A nanobody against Enterococcus faecium mannose-6-phosphate isomerase

The site on Enterococcus faecium mannose-6-phosphate isomerase posed a mixed chemical problem. Its strands and loops set glycines and aliphatic side chains among acidic and basic ones, so a binder had to cover nonpolar surface without burying unpartnered charges.

The target sequence: MKARADLRRKPRHVKYFPGCSRELLCRCKYFETERICVNKGFSFSVLESSFQVLMCTEGIGGIETPTLTKVLRFNKGDTIFIPAGMGRCHIIGDATLLKIRC

The starting nanobody: QVQLQESGGGLVQAGGSLRLSCAASGSDFDSMVFGWYRQAPGKQRELVAHSRILPSNTYADSVKGRFTISRDNAKNTVYLQMNSLKPEDTAVYYCNAESFSRKAPDYDYWGQGTQVTVSS

Modelled complex:
Amino acid sequence: MKARADLRRKPRHVKYFPGCSRELLCRCKYFETERICVNKGFSFSVLESSFQVLMCTEGIGGIETPTLTKVLRFNKGDTIFIPAGMGRCHIIGDATLLKIRC
Amino acid sequence: QVQLQESGGGLVQAGGSLRLSCAASGSDFDSMVFGWYRQAPGKQRELVAHSRILPSNTYADSVKGRFTISRDNAKNTVYLQMNSLKPEDTAVYYCNAESFSRKAPDYDYWGQGTQVTVSS
């Protein structure tokens, strides 16, 4: 079947890692938005330079942070604010997230 | 469908050791986070140890340095190694699992418990 070649927006640039995939959606002067599809786990750091926001758009997961004694559960529709300087965080689950930082 | 079965409890003298096991069946073990809780008669259930994916597990202050949580993914089993046991460790010990898989019908599971009794 012949598809129209016109037309797509730029090709998606998905990077694959053990337990997740990552795709930069937008980077501008003020913020960066990344889509992360987690199917096992994903670790990241929240440094003093910026807080980060996670928005769960699909699925279920949990987040570990240095200050929590238990995994914080989240599901579709939840938004998690992570203050600057939190340090290393880990996501477990089966979820699609938007990760936003400034 | 997730079932947790504890074993390894029993009577032990103070200063002794026990290893509790929690066999998990009917689940995606890799998508689960496990903990051990205990409940002494007339007291509330309390956290003993929590398995974490970050470098360090979490322990109640009363058991730090004496208890170690671990897991064997090949056997779908979680362990609690209890050393230097004290009479105040006497309780029913419960395995807990939280599922973070869309495939699981529930997200919170408990075993039936195993009795640990530490004599003076």

All structures and outcomes here were predicted, and none has experimental support. Changes are always to the nanobody, which is numbered sequentially rather than by an antibody scheme.

The first step combined Leu54Val and Phe100Arg, which the model suggested hindered recognition of the target. Leu54 in CDR2 had rested against target Arg88, Cys89 and His90, while Phe100 in CDR3 had covered target Gly61, Gly62, Val71, Arg73 and Ile92. The variant could not be placed reliably, and neither change could be blamed alone.

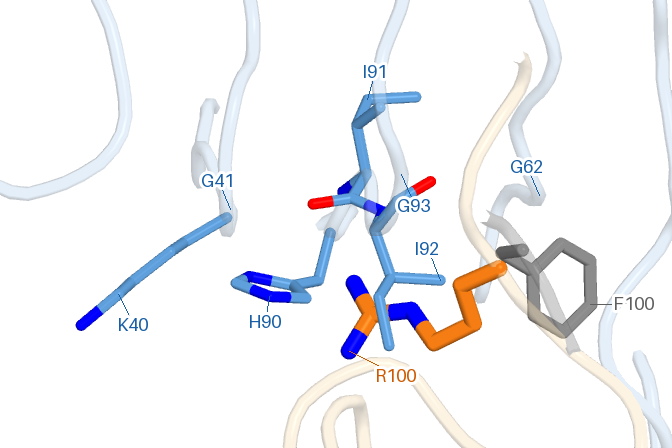
Phe100Arg overlaid on the earlier pose, with the old side chain gray, the new one orange and target residues, including Gly62 and Ile92, blue. Only one of the repeated predictions is pictured each time, with dashes for its possible hydrogen bonds; the text counts only contacts that most of the models share.

His50Arg with Phe100Arg left predicted affinity lower than before. His50 in CDR2 had only grazed target Thr69. Again no dependable pose emerged, casting suspicion on the shared arginine, which would bring positive charge toward target Arg73.

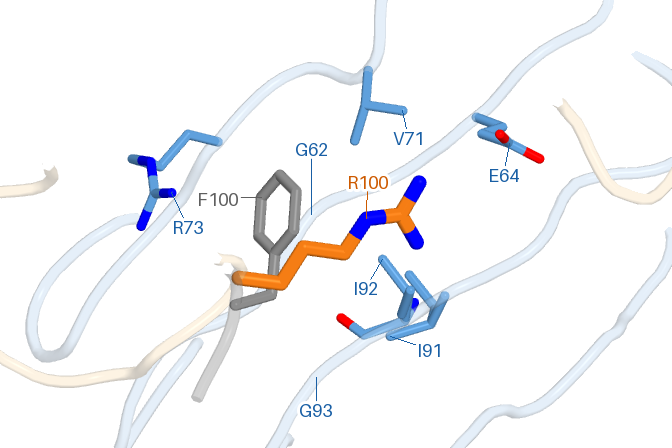
Phe100Arg overlaid on the earlier pose near target Val71, Arg73 and Ile92.

Our calculations indicated that Ile53Arg, Thr58Ile and Ala104Tyr were together neutral toward complex formation. In CDR2, Arg53 kept the backbone hydrogen bond to target Glu64 and added a hydrogen bond to target His90, while Ile58 settled against target Thr69. Tyr104 in CDR3 found no lasting partner. The extra contacts brought no net gain, so the starting design stayed.

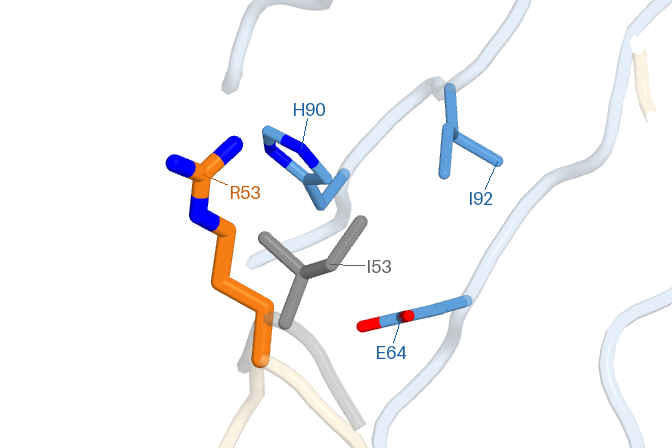
Ile53Arg beside target Glu64, His90 and Ile92.

Phe100Met alone was predicted to be detrimental to binding. The complex became uncertain, suggesting that a flexible nonpolar chain could not replace a flat ring over the target's glycines.

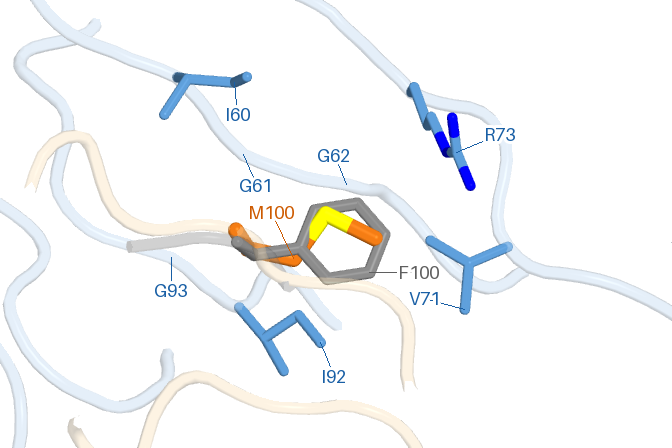
Phe100Met with target Gly61, Gly62 and Val71.

The model suggested that Val33Leu with Phe100Tyr did not appreciably affect recognition. Tyrosine covered the same target residues as phenylalanine, consistent with a preference for a ring. In CDR1, Leu33 touched target Ile92 but lost Val71, and binder Arg52 lost its hydrogen bond to the backbone of target Thr65. Neither change was kept.

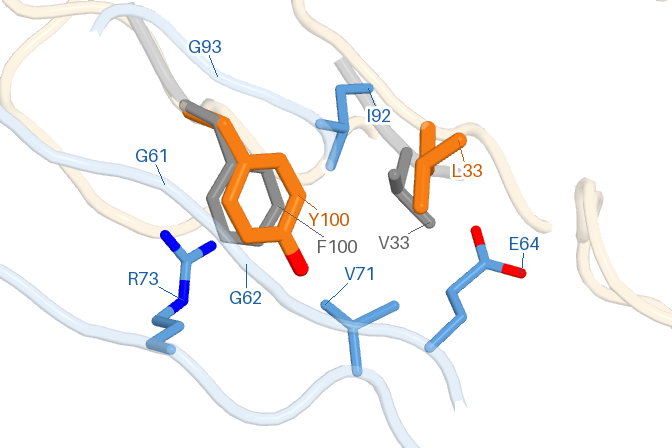
Phe100Tyr and Val33Leu with target Gly62, Val71 and Ile92.

Thr58Ala, Phe100Arg and Tyr107Trp together lowered the modelled affinity. Tyr107 in CDR3 had leaned on target Arg73, and Thr58 had scarcely reached target Thr69. As with the earlier Arg100 variants, there was no trustworthy complex to inspect.

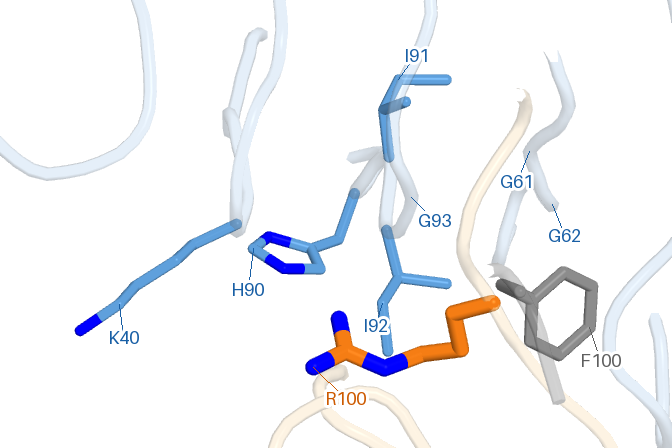
Phe100Arg overlaid on the earlier pose near target Gly61, Gly62 and Ile92.

Leu54Arg, by our calculations, disfavored complex formation. Leucine had lain against target Arg88, so charge repulsion was a plausible cause, though the variant gave no settled pose to confirm it.

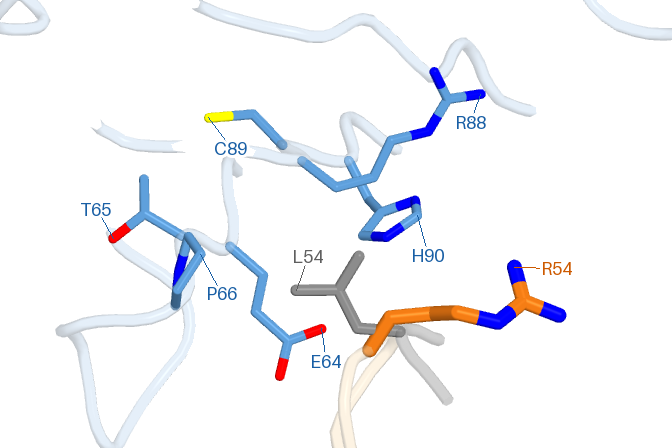
Leu54Arg near target Glu64, Arg88 and His90.

Phe100Leu was expected to harm binding relative to the best design so far. Leucine preserved nonpolar character, yet the placement became unreliable, implying that shape mattered as well.

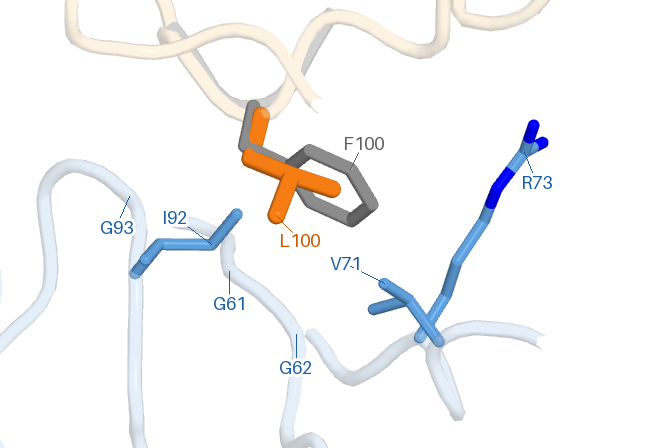
Phe100Leu with target Gly61, Gly62 and Arg73.

Phe100Ile, the model suggested, impaired recognition. It too gave no convincing complex. Glycines leave the backbone of a strand exposed, and a branched side chain probably lies against that surface less closely than a ring.

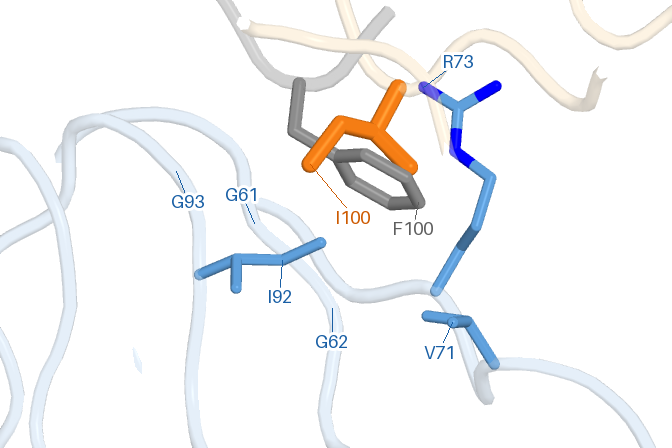
Phe100Ile with target Gly61, Gly62 and Ile92.

Leu54Gln, Ser99Gln and Phe100Trp left computed affinity lower than before. Ser99 in CDR3 had hydrogen bonded through its backbone to target Arg73, but the new contacts could not be established. Tryptophan may have been too large, although the accompanying changes prevented a firm conclusion.

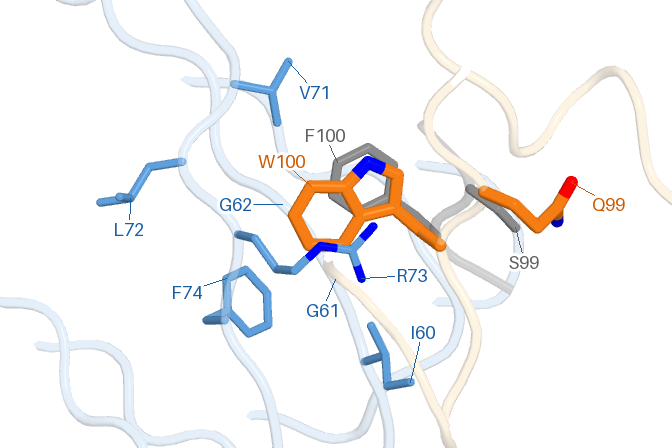
Phe100Trp and Ser99Gln overlaid on the earlier pose near target Gly61, Val71 and Arg73.

Our calculations indicated that Tyr107His strongly favored complex formation, and it became the best design so far. Histidine lay against target Arg73 as tyrosine had, so the local contact did not explain the gain. Elsewhere, binder Ser31 and Arg52 gained hydrogen bonds to the target backbone at Gly93 and Thr69, respectively, while binder Arg102 lost one at Asp94. The smaller ring may have let the loops settle differently.

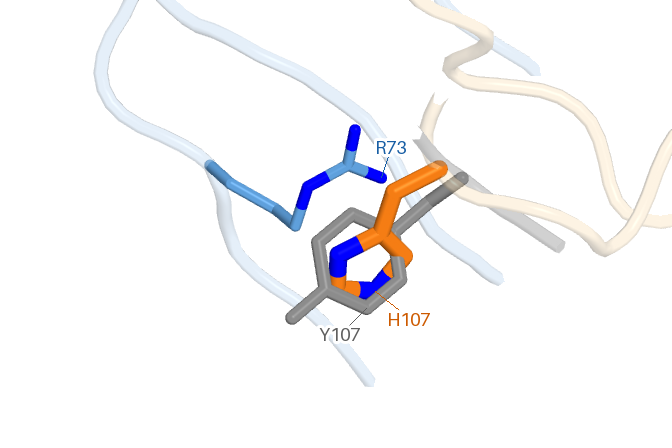
Tyr107His beside target Arg73.

Ser31Gln with Leu54Gly was predicted to benefit binding, and both were carried forward. Gln31 in CDR1 kept the bond to target Gly93 and also reached the backbone of target Asn39. Gly54 gave up leucine's packing but retained its backbone bond to target Glu64, against which binder Arg52 and Ile53 now packed. The leucine side chain thus appeared dispensable, though either change could have supplied the gain.

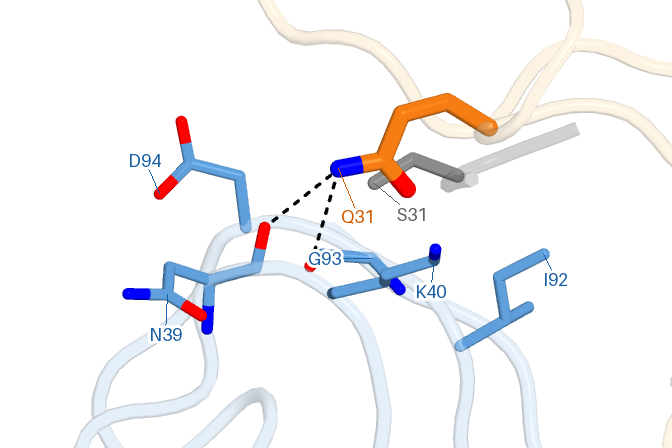
Ser31Gln with target Asn39, Lys40 and Gly93.

The model suggested that Ile53Leu with Ser99Val enhanced recognition, and both were retained. The backbone bonds to target Glu64 and Arg73 survived, and Leu53 kept most of isoleucine's packing, including target Val71, His90 and Ile92. Binder Phe100 and Arg102 gained backbone hydrogen bonds to target Asp94, so the benefit may have come from a better seated CDR3.

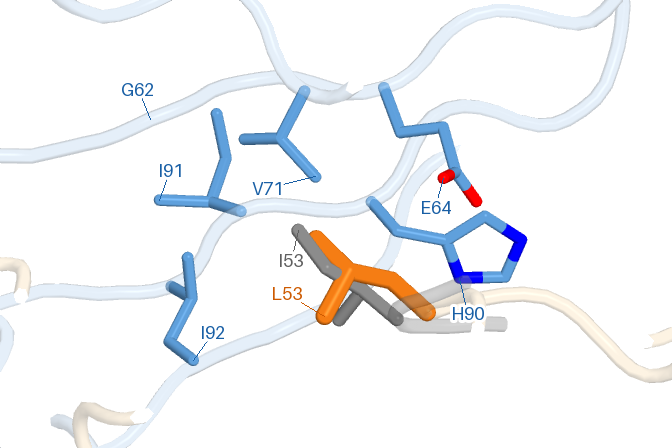
Ile53Leu among target Glu64, Val71, His90 and Ile92.

Gln31Asn with Phe100Gln left predicted affinity far lower, with no credible pose. The shorter Asn31 might no longer reach target Asn39, and Gln100 removed the ring from the glycine patch. The earlier single changes made the ring the likelier cause.

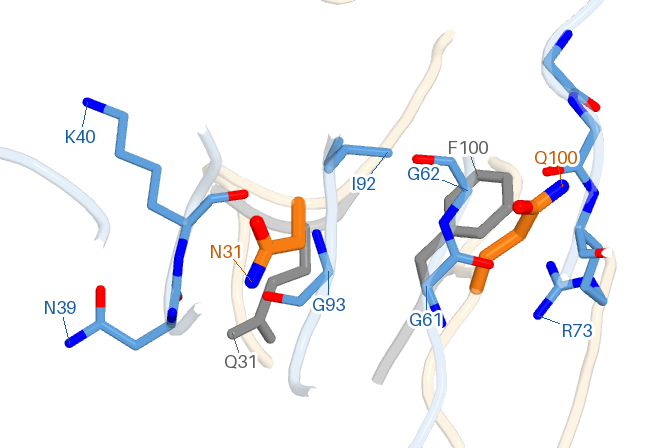
Phe100Gln and Gln31Asn overlaid on the earlier pose near target Asn39, Gly61 and Gly62.

Asp30Asn, Arg52Lys and Glu98Ile, in our calculations, strongly disfavored complex formation. Asn30 in CDR1 still touched target Lys40. Lys52 in CDR2 kept the bond to the backbone of target Leu68 but lost arginine's salt bridge to target Glu64. In CDR3, Ile98 could not pair with target Arg73 as glutamate had, and binder Val99 and His107 also let go of that residue. A new salt bridge to it from binder Asp108 apparently did not compensate.

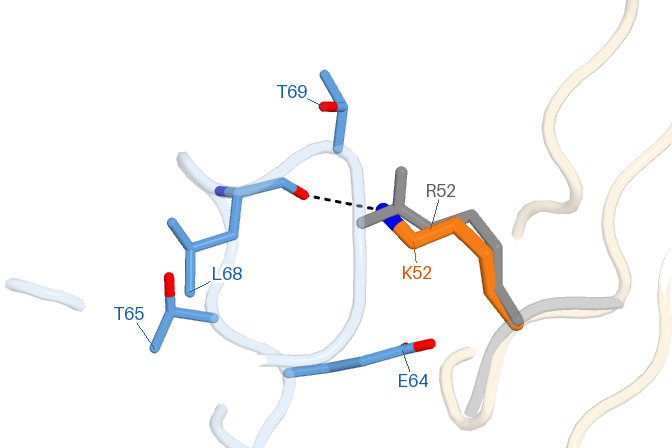
Arg52Lys with target Glu64, Thr65 and Leu68.

Val33Leu, Thr58Asn and Pro105Ser were together expected to help binding, and all were kept. Leu33 packed against target Val71, which valine had by then only brushed. Positions 58 and 105 made no steady target contact before or after, but might have influenced loop shape. The salt bridge from binder Glu98 to target Arg73 disappeared here too, suggesting that it was not essential.

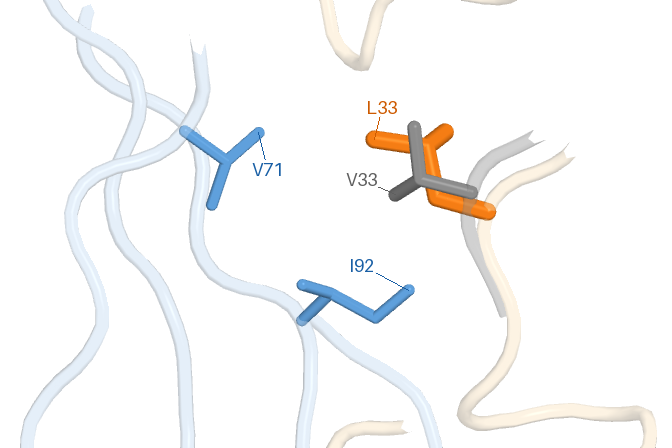
Val33Leu beside target Val71 and Ile92.

Arg52Trp with Leu53Tyr hindered recognition in the model. Trp52 spread over target Glu64, Thr69, Lys70 and Val71 but sacrificed the salt bridge and the bond to target Leu68. Tyr53 left target Val71 and His90 for Lys40, Gly41 and Phe42. The new aromatic packing seemed a poor trade for what was lost.

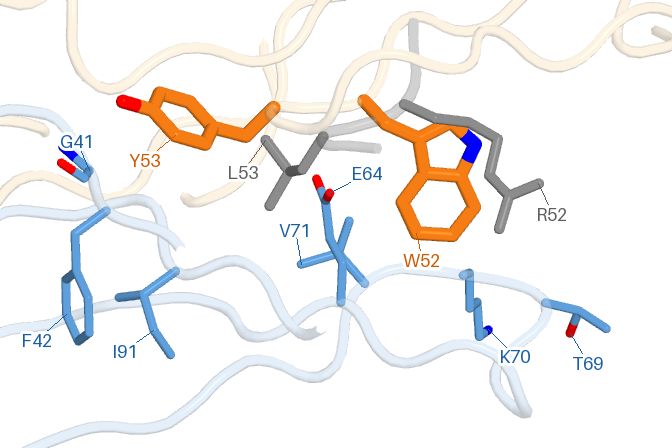
Leu53Tyr and Arg52Trp with target Gly41, Phe42, Glu64 and Val71.

Asp30Leu left modelled affinity about where it was and was not adopted. Leucine touched target Lys40 just as aspartate had, suggesting that this contact did not depend on charge.

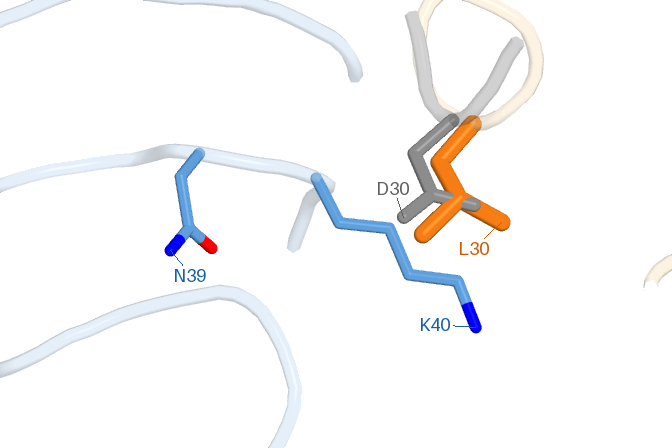
Asp30Leu near target Asn39 and Lys40.

Our calculations indicated that Arg52Ser with Leu53His greatly disfavored complex formation. Ser52 offered target Glu64 a hydrogen bond in place of a salt bridge and no longer reached target Leu68. His53 kept its backbone bond but packed only against target Ile92, and binder Gly54 lost its bond to target Glu64. The hold of CDR2 appeared to loosen as a whole.

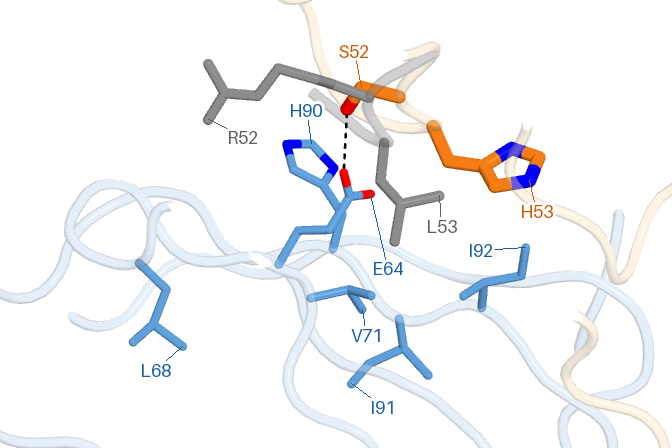
Leu53His and Arg52Ser with target Glu64, Leu68, His90 and Ile92.

The best design overall carried Ser31Gln, Val33Leu, Ile53Leu, Leu54Gly, Thr58Asn, Ser99Val, Pro105Ser and Tyr107His. Its interface was confidently modelled and predicted to be far better than the starting one.

Its sequence: QVQLQESGGGLVQAGGSLRLSCAASGSDFDQMLFGWYRQAPGKQRELVAHSRLGPSNNYADSVKGRFTISRDNAKNTVYLQMNSLKPEDTAVYYCNAEVFSRKASDHDYWGQGTQVTVSS

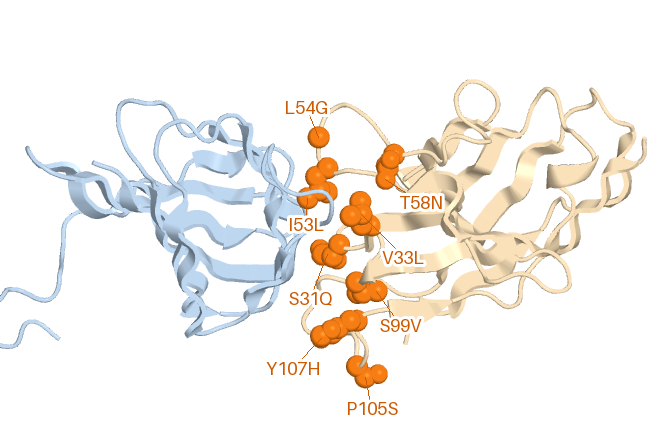
The final complex, with the target pale blue, the nanobody pale orange and side chains that differ from the start as orange spheres.

The predictions favor phenylalanine at binder position 100, or perhaps tyrosine, over target Gly61, Gly62, Val71 and Ile92. In CDR2 they favor Arg52 paired with target Glu64, an aliphatic Leu53, and backbone bonds from positions 53 and 54 to that same glutamate, with glycine sufficient at 54. Histidine at binder 107, against target Arg73, gave the only gain traceable to a single change. Binder Gln31 reaching target Asn39, Leu33 on target Val71, the Val99 backbone on target Arg73 and Arg102 paired with target Asp94 complete the preferred arrangement, while position 30 appears tolerant. The predictions argue against aliphatic side chains at 100 and arginine at 54 and, from combined changes only, against arginine, glutamine or tryptophan at 100 and against replacing Arg52.